# Fitting an antibody to ribosomal protein bL21

How does an antibody grip a surface where charged and nonpolar side chains lie close together? Covering nonpolar atoms is generally rewarding, but stripping water from a charge is costly unless a partner compensates. Our target is large ribosomal subunit protein bL21 from Thermosipho africanus.

Target sequence: MYAIVESGGKQFRVEPGKVFFTERVVGKGEGEEVKLDKVLMVKTDDGKVLVGKPYLENVEIKGTIVEHGRARKVIVGKFRPRKNYRRIKGHRQWYTAIKVEEIQVK

Starting antibody Fv: VH: QVELVQSGAEVKKPGESLKISCKGSGYIEVLNNWGWVRQAPGKGLEWMGIIDLNNGYTRYSPSFQGQVTISADKSISTAYLQWSSLKASDTAMYYCATAFQFGITLRYWGQGTLVTVSS VL: DIALTQPASVSGSPGQSITISCTGTSSDFGDDGDLSWYQQHPGKAPKLMIYDVSKRPSGVSNRFSGSKSGNTASLTISGLQAEDEADYYCSSDDGDEFTTVFGGGTKLTVL

Co-folded model of the target and the binder:
């Protein structure tokens, strides 16, 4: 079972027990529950596909916040000298990591 | 949840090689960055280096560059720390710890591996 | 390169508030540092207490708080308890995005 949700103006595939990274969620700390209410579609375990217009209103997706942070580039194989370190570092985007706990079709 | 389990304590002589391991379980797919931290007896924490398990690339502390090798096997969610020739000064506790793919914050820690190097 | 300086020890009585400082030597620490605090009890692995200056992981008491002003970060423990007696380390990146340093550590004694 998985769903496609809209969060922060972007689309994400979410599955129970998996973590995804979205734009900053304000007003909630680690361990707090979030509800993903902009559900575009759900594929059920028996293969049925439910599609929203644009959102499914009978689907409840719960998640738990596991981190708030600022994105870094991935580790690269060669060290690259930094010429404008201050500007590069100040460009990082905020993110929230969410563990998907359940997808419930009511 | 996330669990990191390190290999058992080691007693070695100077000049011997050693490879210790750190195996993860749980929702570790997004915990790409695995670091190694040394703590000599009665001393503070020392960051040794980090590996991204997804691409195999590393960064080392200048103090440890060329002194150890950090490697990983993504297929079994395991990171390694390796010496080609141990010294008595390598006697320490060695921790592995992991960060999410976008960070260096060491969120989950292994139990530690005690390495003792003596004649 | 960044060096992080902590006092060697601090002490307090149960119920008091105490603060542990961490002072950096680089502009990277002062403006945009990814600063964390770790607690370590004797014989145990370190535990993350604070990340990104002031964020508390799930399961960490709200008695622990973090702040930063200029090149100095602070870990504050309110309502001090006997179990808070431990070593505390700050940590930050060292100007390279993925290389990290620890402070020298601070031994907290609860009198």

H: and L: mark heavy- and light-chain residues, numbered sequentially along each chain; target residues have no prefix. Every structure and effect on binding here comes from computation, not measurement.

## Step 1

Problem: What does L:K55L + L:P57A + L:G95I do to the starting design?

Solution: Predicted affinity increases, and we keep the replacements. A previously uncertain binding mode becomes defined. In CDR-L2, L:L55 rests against H68 and W94 while L:A57 grazes E30; in CDR-L3, L:I95 meets R72. Leucine plausibly suits those rings, but individual contributions are unresolved.

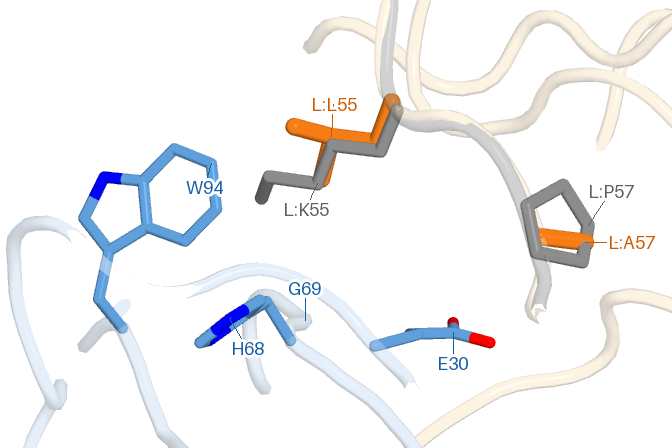
L:K55L + L:P57A near E30, H68 and W94, with old side chains gray, new ones orange and target residues blue. Only one of the repeated predictions is pictured each time, with dashes for its possible hydrogen bonds; some don't hold up in repeat predictions, and the text doesn't count them.

## Step 2

Problem: How does adding H:N33H + H:Q101K + L:S58W + L:E97L fare?

Solution: It is computed to be favorable and carries forward. In CDR-L2, L:W58 preserves a backbone hydrogen bond to E30 and also reaches G31 and T64, coverage that may help. H:K101 lies against F21 as glutamine did, and the other replacements make no lasting contact. L:D96 now meets R72.

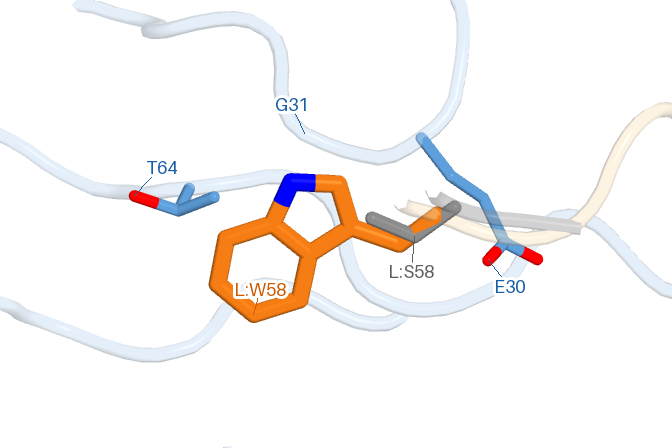
L:S58W beside E30, G31 and T64.

## Step 3

Problem: What follows from H:F102Y + L:W58S + L:D94N?

Solution: Predicted affinity is essentially unchanged, so we leave these out. Either ring at H:102, in CDR-H3, contacts F21 and Y95. L:S58 holds E30 but gives up G31 and T64, while L:94 stays out of contact.

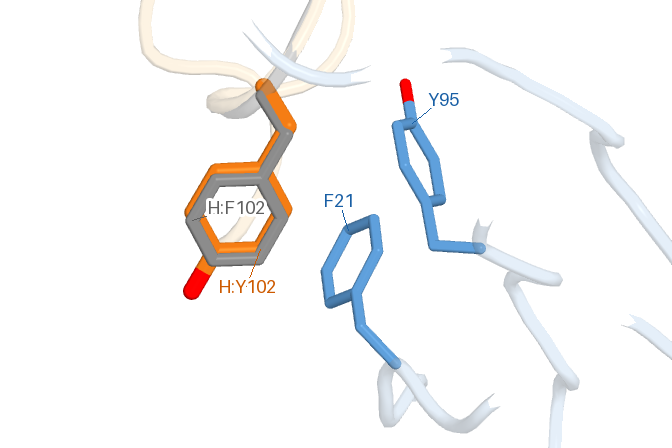
H:F102Y beside F21 and Y95.

## Step 4

Problem: And H:F102Y + H:G103S + L:G33N?

Solution: This set is superior by the score and is retained. H:Y102 keeps F21 and Y95, H:S103 brushes E67 as well as Y95, and L:33 still skims R70. H:R107 loses its salt bridge to E67, L:Y51 its E67 contact, and L:D96 its hydrogen bond to K73's backbone. The contacts do not explain the gain.

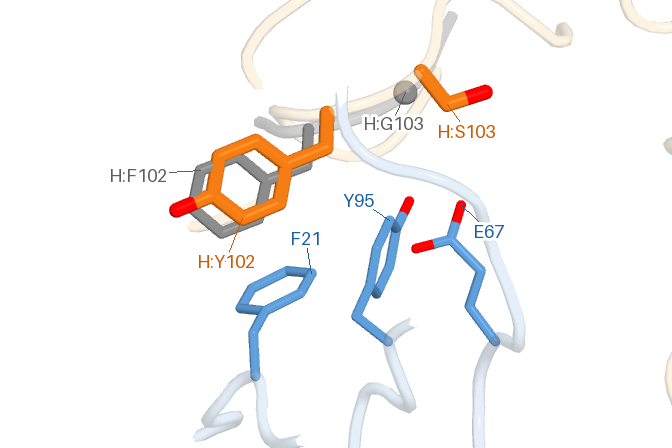
H:F102Y + H:G103S near F21, E67 and Y95.

## Step 5

Problem: What would you expect of H:Y102P + H:R107G + L:D32M?

Solution: It is far inferior by the score, and we discard it. The antibody cannot be placed reliably. Likely costs are the ring against F21 and Y95 and H:R107's salt bridge with E30; proline may also distort CDR-H3.

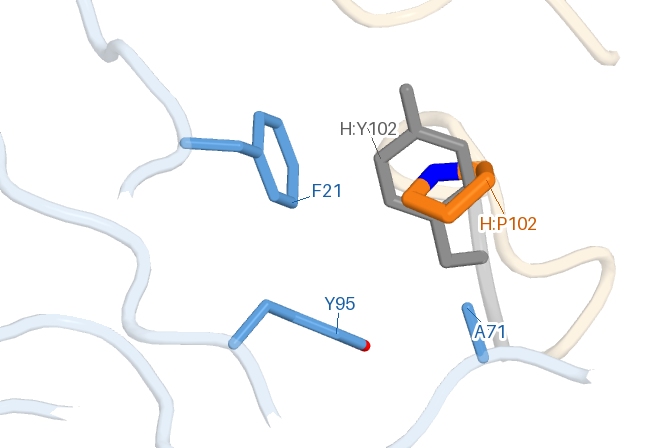
H:Y102P near F21, A71 and Y95.

## Step 6

Problem: What happens when L:D31Y + L:D34R + L:D52N replaces three aspartates?

Solution: Predicted affinity holds about level, and the best design so far stands. L:31 loses its backbone hydrogen bond to R70, L:52 its salt bridge with R70, and L:34 its bridges with R70 and R92. L:R34 even puts positive charge beside R92. However, L:D32 now pairs with both target arginines, possibly compensating.

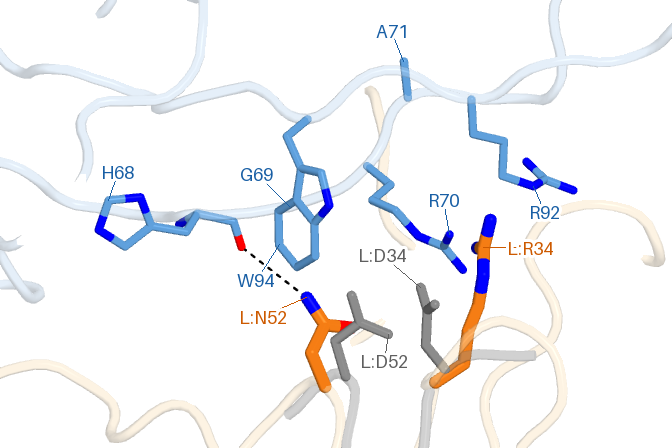
L:D34R + L:D52N near H68, G69, R70 and R92.

## Step 7

Problem: Where does H:F100R + L:D52Y take us?

Solution: Predicted affinity decreases sharply; neither replacement stays. In CDR-H3, H:F100 covers F21, V66 and E67, whereas arginine keeps only E67, forming a salt bridge. L:Y52 trades an R70 salt bridge for contact with G69, R70 and W94. Heavy-chain contacts with V19 and K99 also go, so lost packing may outweigh the new charge pairs.

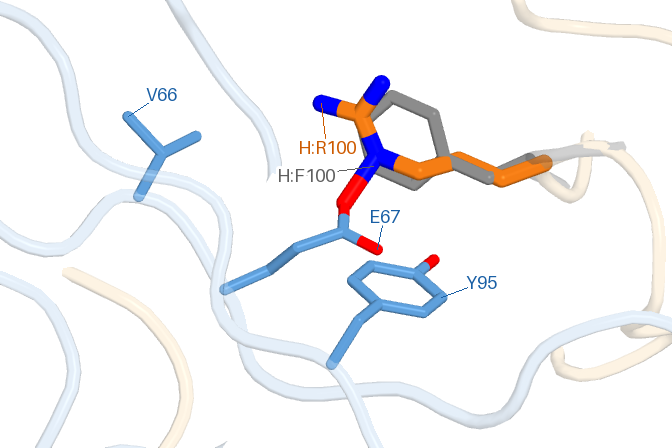
H:F100R near V66, E67 and Y95, with the old binder overlaid on the new pose.

## Step 8

Problem: What is the effect of H:N32P + H:N55D?

Solution: Predicted affinity increases, and we adopt both. In CDR-H2, H:D55 forms a salt bridge with K78, where neutral asparagine has no regular partner. H:32 remains out of contact. Meanwhile L:D32 pairs with R72, and L:D96 hydrogen-bonds to Y85. Charge matching is a plausible cause, though proline could help shape CDR-H1.

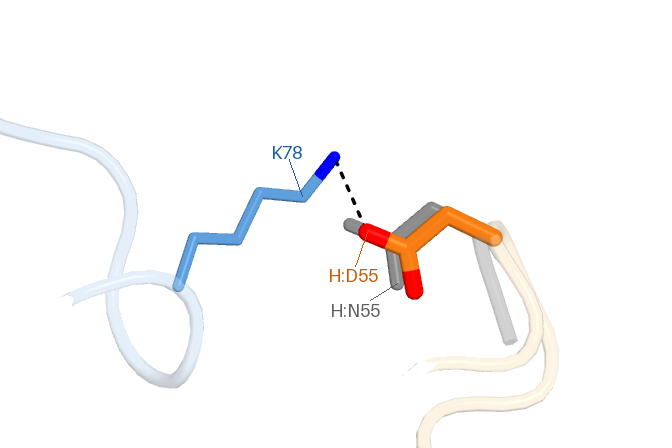
H:N55D beside K78.

## Step 9

Problem: How does H:R107K + L:L55K + L:W58S + L:T99I compare?

Solution: It is computed to be unfavorable and is dropped. H:K107 retains the E30 salt bridge but exchanges E67 contact for a hydrogen bond to V66's backbone. L:K55 still meets H68 and W94, adding a bond to H68's backbone; L:99 remains unengaged. L:S58 loses G31 and L:D96 loses Y85, perhaps outweighing those bonds.

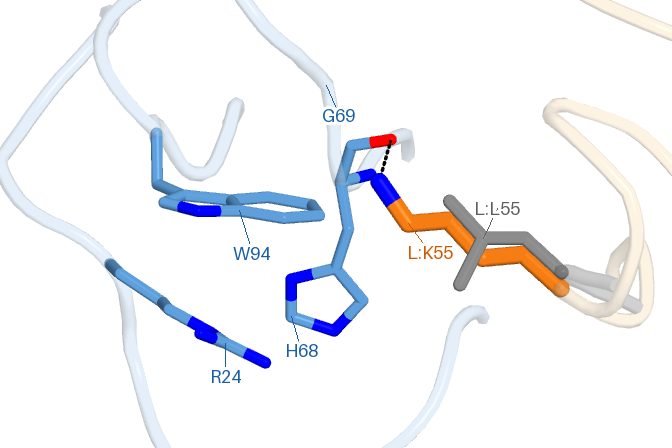
L:L55K near R24, H68 and W94.

## Step 10

Problem: What about H:F100Y + L:I95N?

Solution: Predicted affinity decreases greatly, so we keep neither. Tyrosine contacts F21, V66 and E67 just as phenylalanine does, and L:95 loses a glancing contact with G77. H:Y27 shifts from K99 to K18, and L:D96 leaves Y85. Burying a hydroxyl might be costly, but the contacts hardly explain so large a fall.

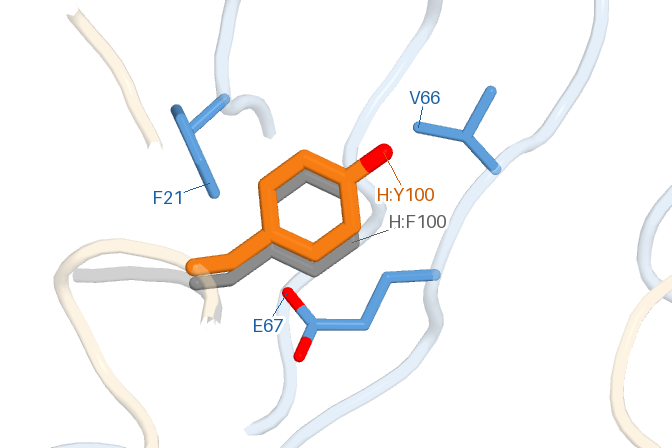
H:F100Y beside F21, V66 and E67.

## Step 11

Problem: What comes of H:Y27M + H:R107F + L:F98W?

Solution: It is computed to be strongly unfavorable and is set aside. No dependable complex emerges. The replacements remove the CDR-H1 ring lying against V19 and K99, erase H:107's charge beside E30, and enlarge a residue skimming G77. Any could contribute.

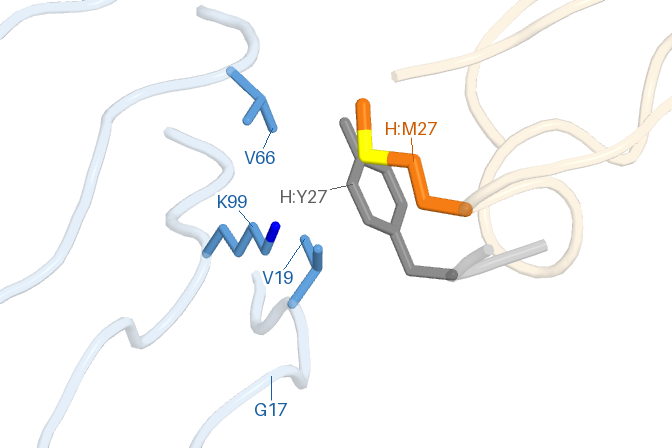
H:Y27M near V19, V66 and K99.

## Step 12

Problem: How would you judge H:Y27R + H:Y102W + L:Y51F?

Solution: It is far inferior by the score and goes no further. With placement uncertain, we can only infer causes. Arginine may repel K99, and tryptophan may crowd F21, A71 and Y95. Framework residue L:Y51, which hydrogen-bonds to E30 and H68's backbone, loses its hydroxyl.

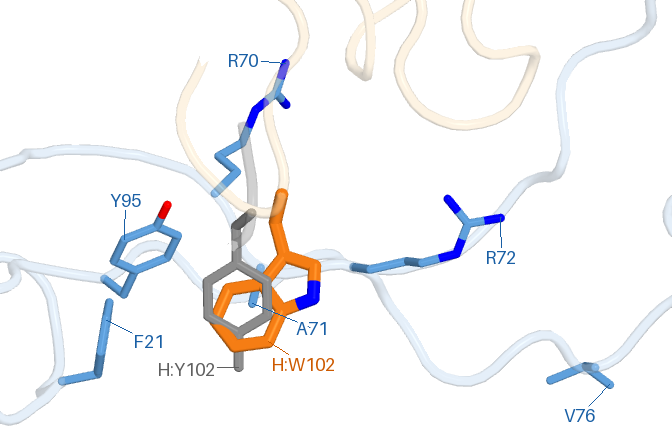
H:Y102W near F21, A71 and Y95.

## Step 13

Problem: What does H:Y102K + H:R107F + L:Y51G bring?

Solution: Predicted affinity decreases steeply, and the set is rejected. The binding mode is again unresolved. Both H:R107 and L:Y51 engage E30, so removing their polar groups along with the H:102 ring probably weakens separate anchors at once.

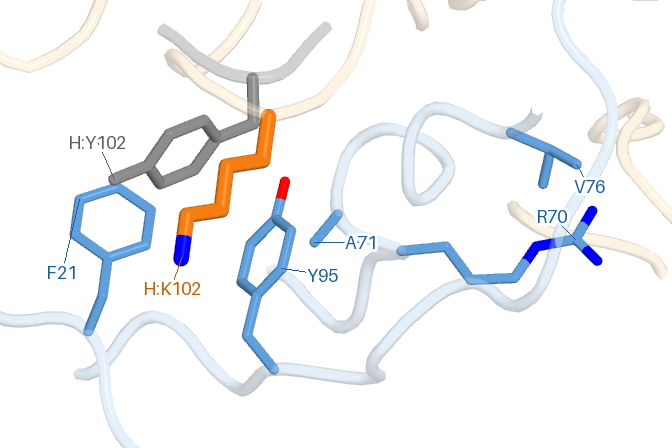
H:Y102K near F21, R70 and Y95.

## Step 14

Problem: How does the design respond to H:D55S + L:D32E + L:D96R?

Solution: The change is computed to be unfavorable, so the aspartates remain. H:S55 loses K78, and L:R96 loses R72 and Y85. L:E32, though still acidic, leaves R72 and R92 to lie against K73. Both charge and reach may matter along this basic stretch.

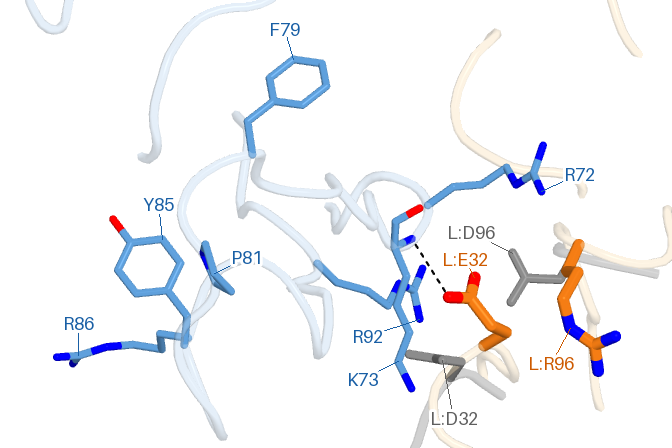
L:D96R + L:D32E near R72, K73, Y85 and R92.

## Step 15

Problem: What if we make the nonpolar replacements H:D55I + H:Y102L + L:D32F?

Solution: Predicted affinity decreases, and we revert. The salt bridges from H:55 to K78 and L:32 to R72 vanish. H:L102 keeps F21 and Y95 but misses A71. L:F32 settles against R72, G90 and R92, apparently without repaying the losses.

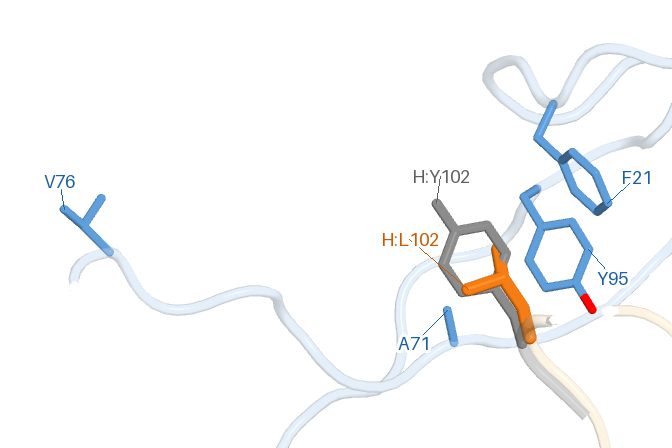
H:Y102L near F21, A71 and Y95.

## Step 16

Problem: Where does H:L53I + H:R107K + L:W58S + L:I95T land?

Solution: It is inferior by the score and is not kept. H:K107 again trades E67 for V66's backbone, L:S58 loses G31, and L:T95 no longer brushes G77; H:53 stays unengaged. L:D32 also loses its bond to R92, and L:D96 its bonds to R72 and Y85, suggesting that modest replacements can disturb neighboring anchors.

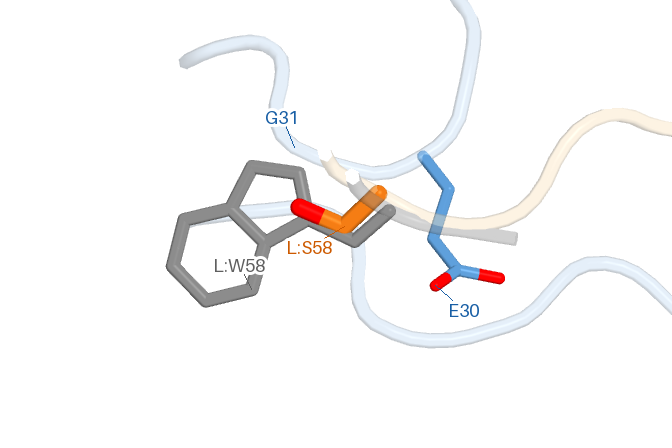
L:W58S beside E30 and G31.

## The resulting design

The overall best is the step 8 design, which accumulates the replacements of steps 1, 2, 4 and 8. Its predicted affinity is far above the start's, and its interface is confidently modelled.

Final sequence: VH: QVELVQSGAEVKKPGESLKISCKGSGYIEVLPHWGWVRQAPGKGLEWMGIIDLNDGYTRYSPSFQGQVTISADKSISTAYLQWSSLKASDTAMYYCATAFKYSITLRYWGQGTLVTVSS VL: DIALTQPASVSGSPGQSITISCTGTSSDFGDDNDLSWYQQHPGKAPKLMIYDVSLRAWGVSNRFSGSKSGNTASLTISGLQAEDEADYYCSSDDIDLFTTVFGGGTKLTVL

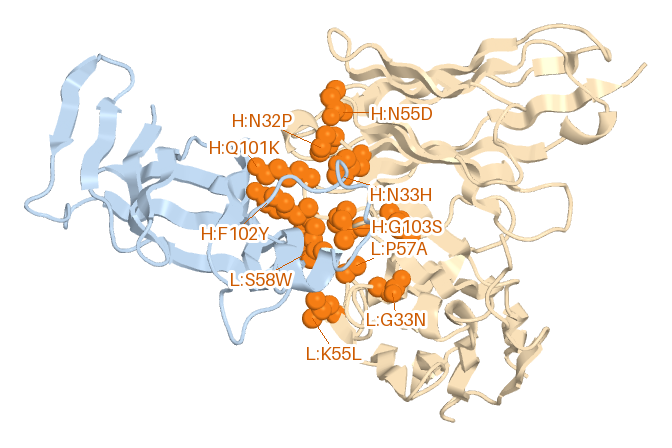
The final complex, with the target pale blue, the binder pale orange and side chains that differ from the start as orange spheres.

## What this target wants

Because replacements come in groups, each positional preference is an inference. The predictions favor aromatic cover around V19, F21, V66 and Y95, supplied by H:Y27, H:F100 and tyrosine or phenylalanine at H:102. L:L55 against W94 and L:W58 against G31 extend that cover, though the evidence for needing them is weaker.

They also favor matched polarity: H:R107 and the L:Y51 hydroxyl at E30, and aspartates at H:55, L:32 and L:96 facing K78 and R72. The acids around R70 appear more replaceable when a neighbor can take over.

The predictions argue against combinations that make H:100 more polar, put proline, lysine or tryptophan at H:102, strip E30 of its partners, or remove the aspartates facing K78 and R72.